Side-chain changes in a minibinder against an ArsR family regulator

The target is an ArsR family transcriptional regulator from Actinomycetes: MTRNTEGRSGEAHAALAHVTRSEILNYLKDKDYVRAGQIAEDLGIANSTLSGHLKVMKSAGLLVSRQQGTEVQYRANLSTIEDLILSLKSFLTR

Starting minibinder: SEEEQAAKEAIVAATPPEDLLEVATKLIISPIKSIERAPGGHKGLSKRTKRILLFKLDVAQMLVEKHDRVEAARRQ

Every structure and outcome here is a computed prediction, and none is a laboratory measurement.

What does G41A do in a loop of the starting binder?

Prediction: Modelled affinity stays about the same. Alanine reaches target F91, where glycine has no steady contact, but this small addition seems to count for little. The starting design remains the incumbent, the best so far.

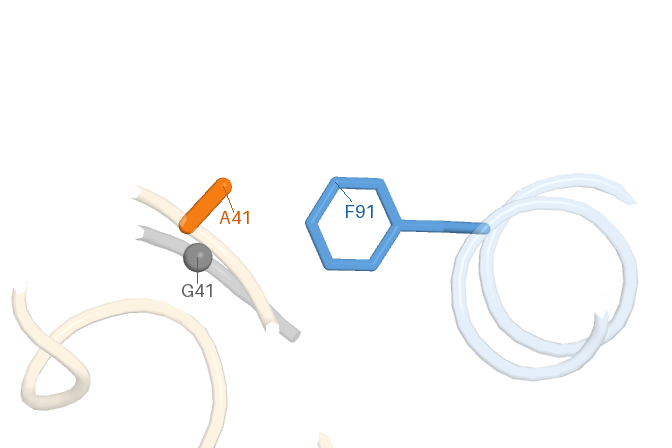
G41A beside target F91, with the old binder laid onto the new pose; close-ups show the old side chain in gray, the new in orange and target residues in blue. Only one of the repeated predictions is pictured each time, with dashes for its possible hydrogen bonds; the text follows the consensus of the predictions, so the two can differ.

How does H42R fare, next along that loop?

Prediction: The computed effect is neutral. Arginine rests against target F91 as histidine does, without gaining a partner, and is not kept.

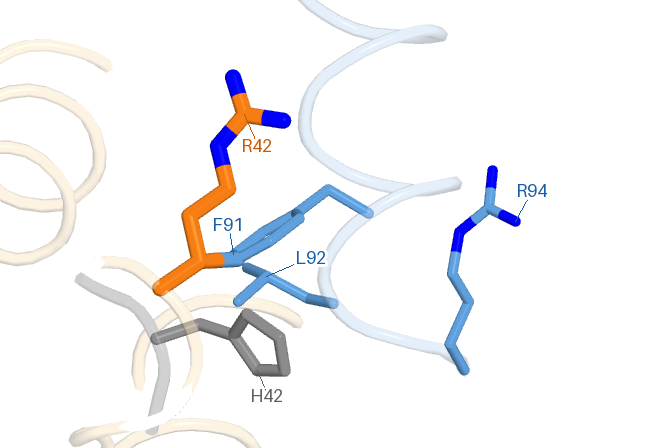
H42R with target F91, L92 and R94.

What follows from L21I in the binder's second helix?

Prediction: Predicted affinity increases greatly, making this the incumbent. Isoleucine keeps leucine's contacts with target K29 and L78 and adds target L25, while binder T25 now meets target L16. The change of shape may seat the helix better on this largely nonpolar surface.

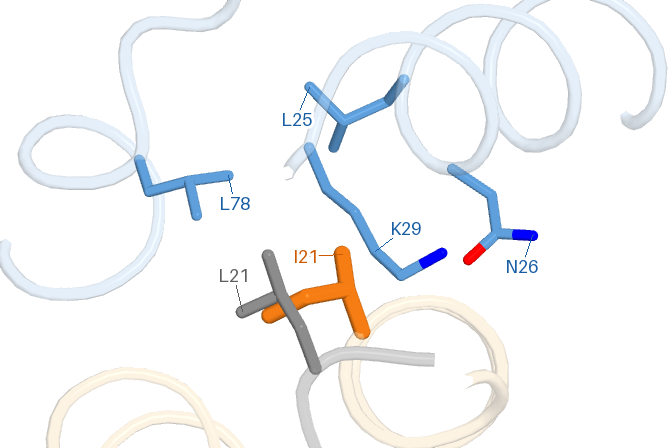
L21I among target L25, N26, K29 and L78.

What about I32N+L54V, in the second and third helices?

Prediction: The predicted effect is strongly negative, and the pair is dropped. Asparagine hydrogen-bonds to target H13 but loses isoleucine's contact with target L88. The shorter valine keeps target L92 but gives up K89 and T93. Reduced hydrophobic packing is a likely cause, though neither mutation is tested alone.

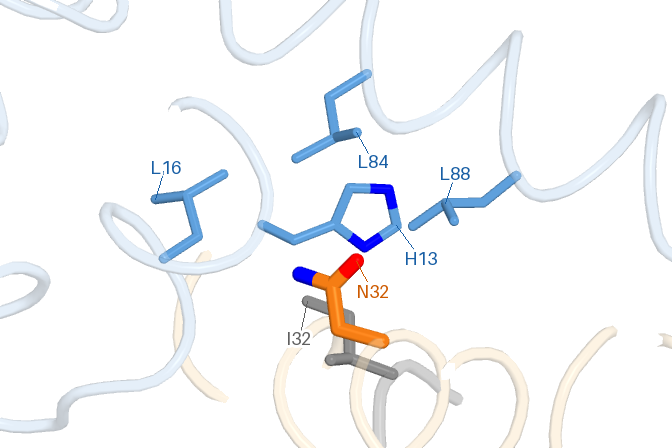
I32N with target H13, L16, L84 and L88.

How does I21M compare with the incumbent?

Prediction: Expected affinity hardly moves, so I21 stays. Methionine retains target K29 but loses target L25 and L78 without apparent cost, so those contacts alone do not explain this position's preferences.

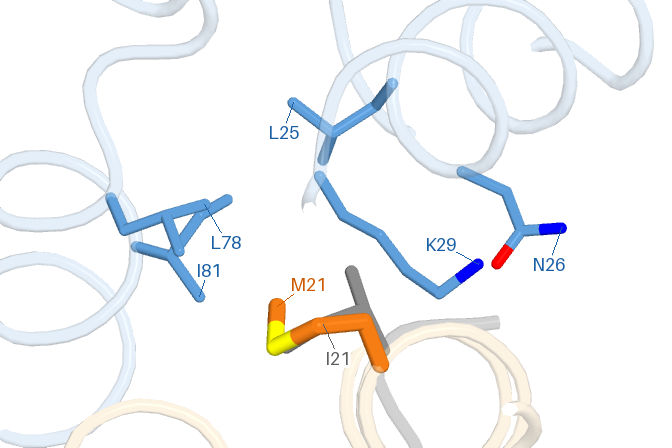
I21M with target L25, N26, K29, L78 and I81.

What happens with H67Y in the third helix?

Prediction: Predicted affinity decreases, and H67 is retained. Like histidine, tyrosine lies against target K29, and it adds a hydrogen bond to that backbone and a contact with target L78. Other contacts form along the second helix, but binder Q61 and E71 part from target I85 and D30, respectively. The larger ring may displace the third helix.

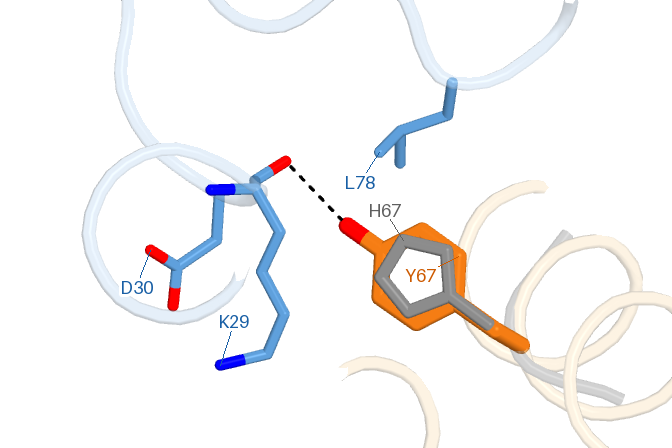
H67Y near target K29, D30 and L78.

Where does I35V+R74H leave the design?

Prediction: The modelled effect is negative, so neither is kept. In the second helix, valine preserves contact with target F91 and L92 and adds L88. In the third, histidine loses arginine's glancing contact with target D30, which binder E71 also leaves. These mixed changes do not single out either mutation.

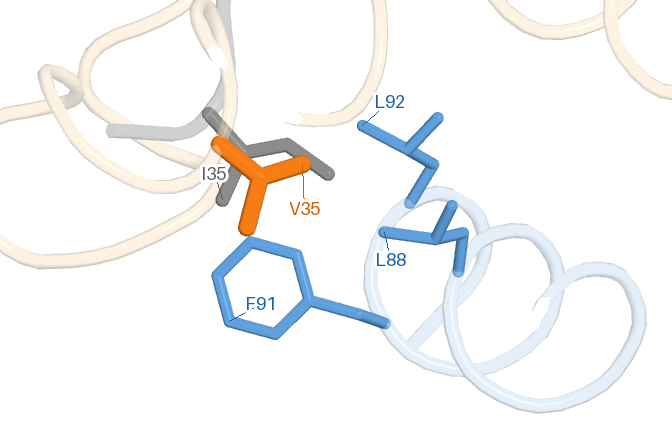
I35V with target L88, F91 and L92.

What does A60M bring to the third helix?

Prediction: Computed affinity decreases, and alanine stays. Both side chains touch target I85, but with methionine present, binder I28 loses its own contact there. The longer side chain may crowd it out.

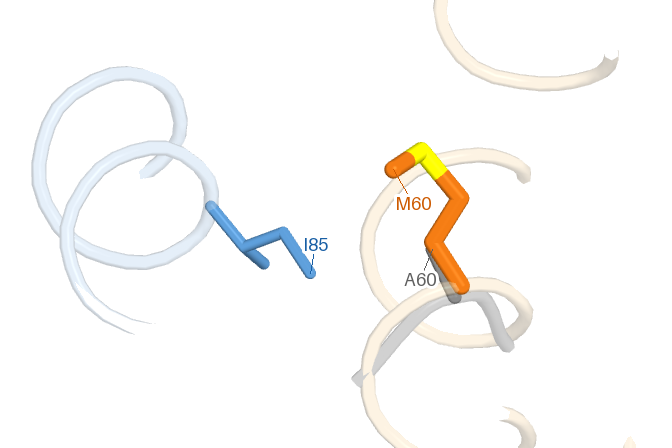
A60M beside target I85.

How does the design respond to I21L+L45T?

Prediction: There is a large decrease in predicted affinity, and the incumbent stands. Leucine touches target L25, K29 and L78 just as isoleucine does, while threonine in the loop loses a faint contact with target L92. Binder Q61 also stops packing against target I85. The earlier L21I trial suggests that the reversal contributes, though the contacts do not show why and L45T may share the cost.

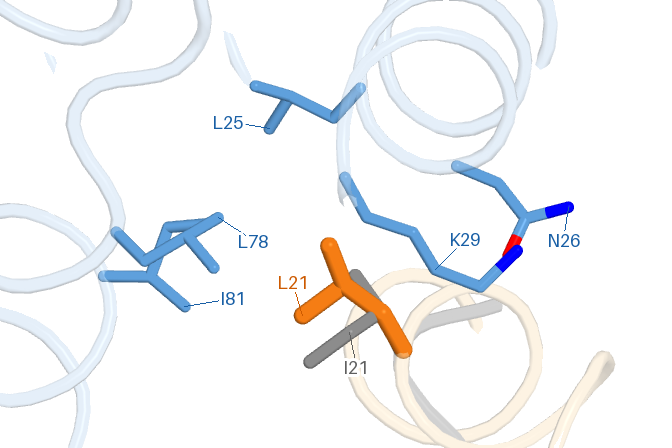
I21L among target L25, N26, K29, L78 and I81.

What comes of E22T+H42W?

Prediction: Modelled affinity is essentially unchanged, and the pair is set aside. Threonine in the second helix hydrogen-bonds to target N26, which glutamate only grazes in this comparison. Tryptophan meets target F91 and R94 as histidine now does, so its extra bulk finds no new partner.

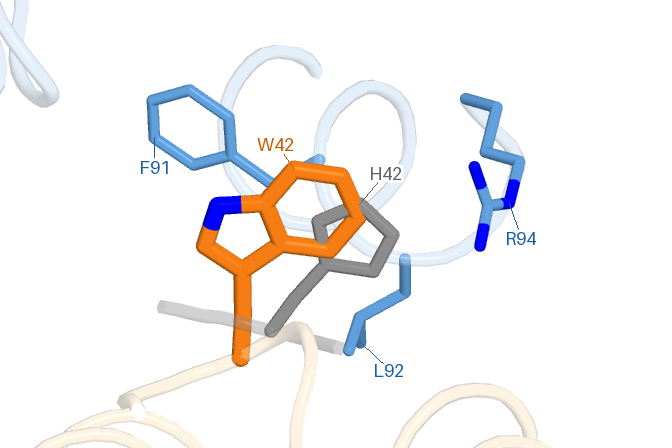
H42W with target F91, L92 and R94.

And what of T25L+H42R?

Prediction: The predicted effect is positive, and both mutations enter the incumbent. In the second helix, leucine keeps threonine's contact with target L16 and extends to target S22 and L25, plausibly covering more nonpolar surface. Arginine adds hydrogen bonds to the backbone of target F91 and R94 and a contact with L92. H42R alone is neutral in the starting design, which points toward T25L, but it lacks those bonds there, so both may contribute.

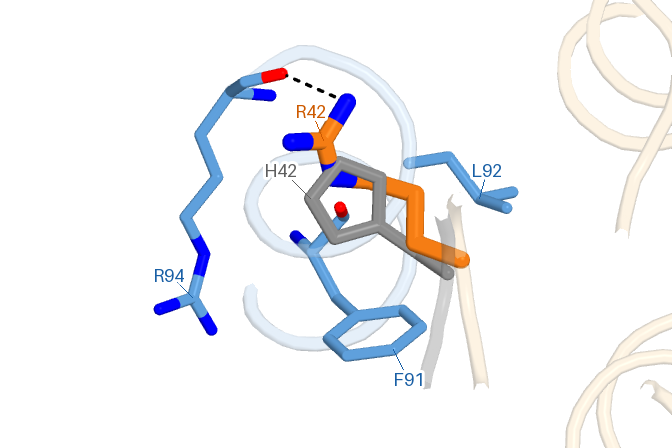
H42R alongside target F91, L92 and R94.

What is the effect of E22P in the second helix?

Prediction: Expected affinity holds level, and E22 stays. Proline replaces a backbone hydrogen bond involving target N26 with simple packing, while binder I21 loses target L78 and binder L25 loses target S22. The contacts do not explain why this is tolerated.

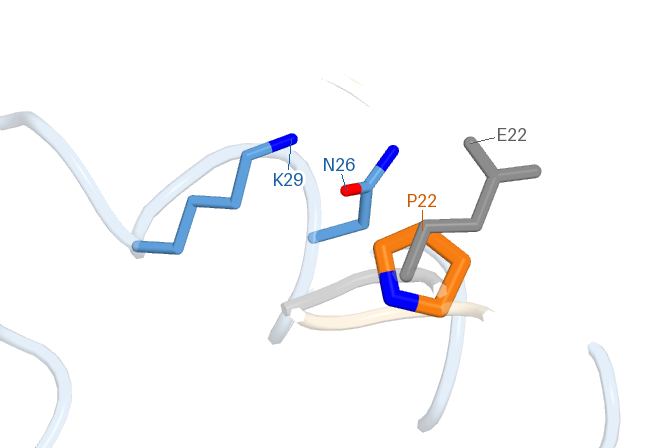
E22P near target N26 and K29.

How does L45F play out in the loop?

Prediction: The computed effect is negligible, so L45 remains. Phenylalanine settles against target L92, which leucine only brushes, but binder R42 loses that same residue. The gain and loss may offset each other.

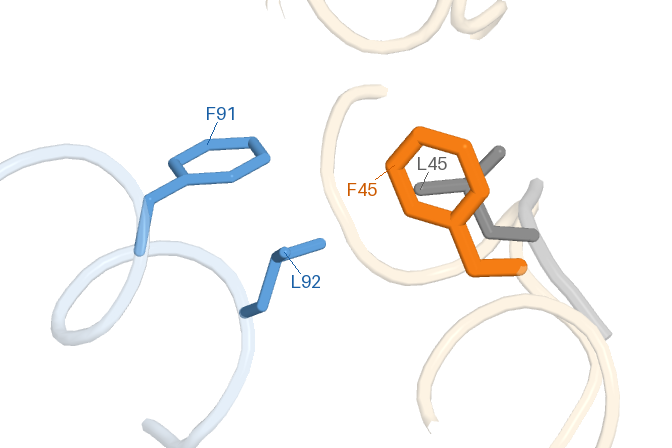
L45F with target F91 and L92.

What does L54Y+D68A change along the third helix?

Prediction: Predicted affinity is much as before, and neither is carried forward. Tyrosine covers target K89, L92 and T93, as leucine does. Alanine removes a negative charge near target E82, which should ease repulsion, yet the pair shows no net benefit.

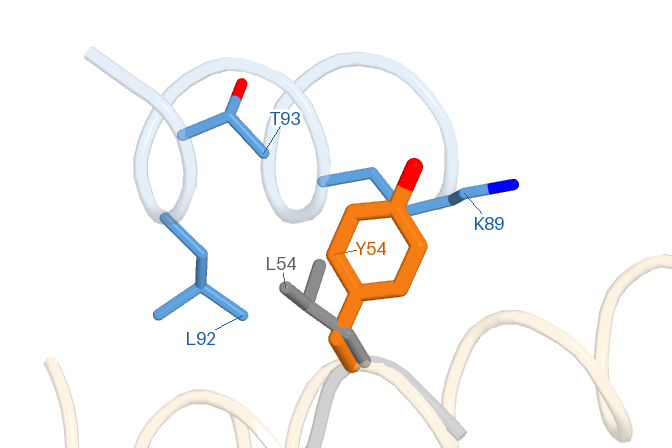
L54Y against target K89, L92 and T93.

What results from E22G?

Prediction: Modelled affinity decreases sharply, so glutamate is kept. Glycine loses the backbone hydrogen bond with target N26 and only skims N26 and K29, while binder E71 and R74 lose contacts with target D30. Since threonine and proline are tolerated here, glycine's flexibility is a likelier cause than the missing charge.

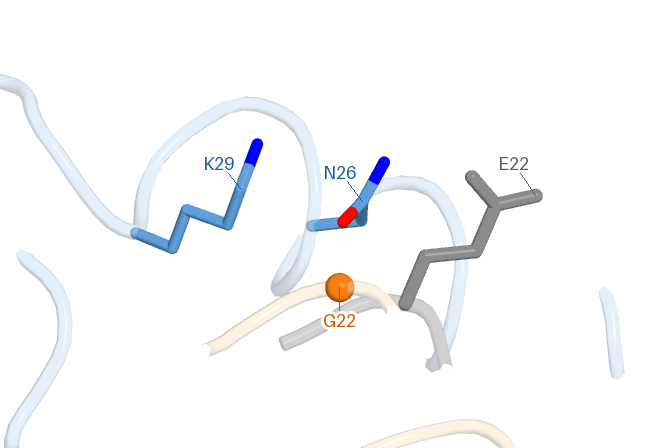
E22G with target N26 and K29.

How does E71G fare, late in the third helix?

Prediction: The predicted effect is negative, and E71 stays. Glycine removes a like charge near target D30, but also the packing against it. Binder H67 shifts from target K29 to D30, and binder E18 loses its hydrogen bond with K29. These losses, or a looser helix, may outweigh any relief of repulsion.

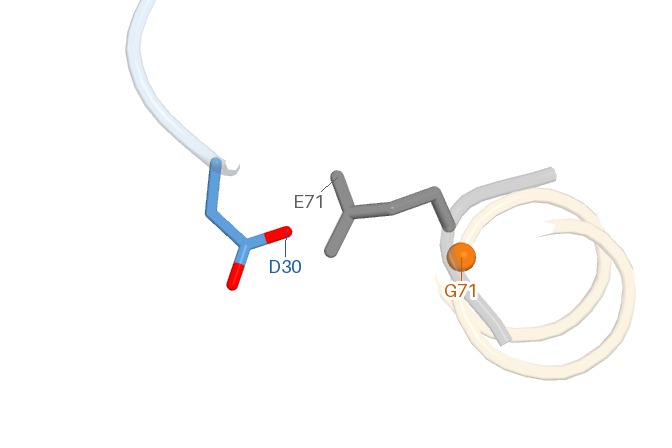
E71G beside target D30.

What does P31V do in the second helix?

Prediction: Predicted affinity increases, and V31 joins the incumbent. Proline has no steady target contact, and valine only brushes target L88 and L92. So light a touch suggests that the benefit may come from a more regular helix, since valine restores the backbone NH that proline lacks.

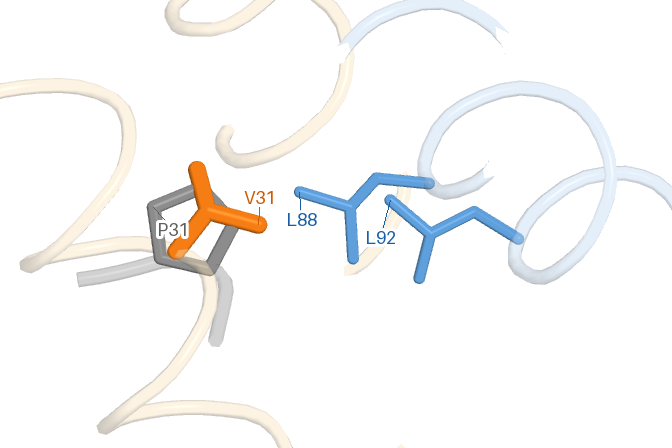
P31V near target L88 and L92.

What follows from T49E+D68K in the third helix?

Prediction: Computed affinity shows no clear change, and the incumbent is retained. Binder position 49 has no steady target contact with either side chain. Lysine turns the like-charge pairing with target E82 into a salt bridge, which may be worth little if water competes for the charges.

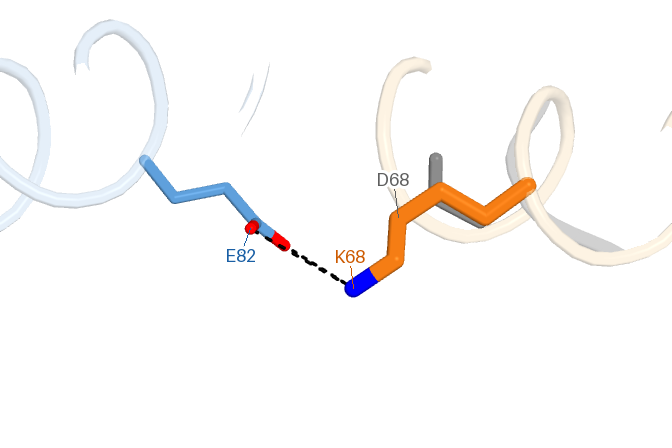
D68K beside target E82.

The best design overall carries L21I+T25L+P31V+H42R, and its predicted affinity is far higher than that of the start: SEEEQAAKEAIVAATPPEDLIEVALKLIISVIKSIERAPGGRKGLSKRTKRILLFKLDVAQMLVEKHDRVEAARRQ

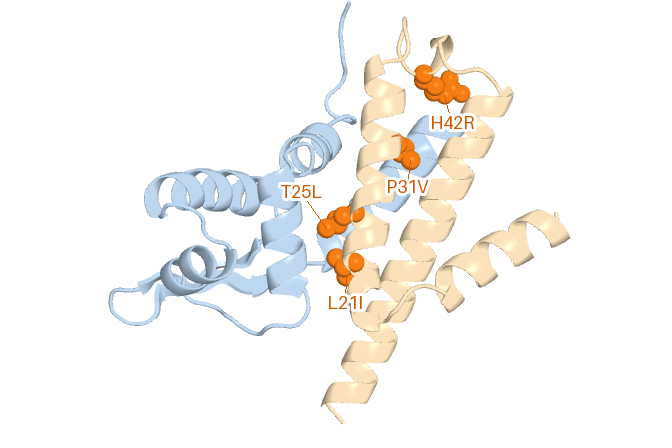
The final complex, with the target in pale blue, the binder in pale orange and side chains that differ from the start as orange spheres.

What does this target want from a binder?

The predictions favor a hydrophobic face spread over two helices. On the binder's second helix, I21 meets target K29 and L78, L25 covers target L16, S22, L25 and I81, I28 meets target L84 and I85, and I32 meets target H13 and L88. Binder I35, L53, L54 and L57 cover the target stretch from L88 to T93. Isoleucine or methionine is preferred to leucine at binder position 21, and valine to proline at 31.

Polar contacts complete the modelled interface. Binder D58 forms a salt bridge and Q61 a hydrogen bond with target K89, binder R42 bonds to the backbone of target F91 and R94, and binder H67 to that of target K29.

The predictions disfavor glycine at binder positions 22 and 71, the bulkier methionine at 60 and tyrosine at 67, and the pairs that put smaller or more polar residues at hydrophobic positions. Extra aromatic bulk in the loop and charge matching to target E82 bring no predicted gain in the variants tried.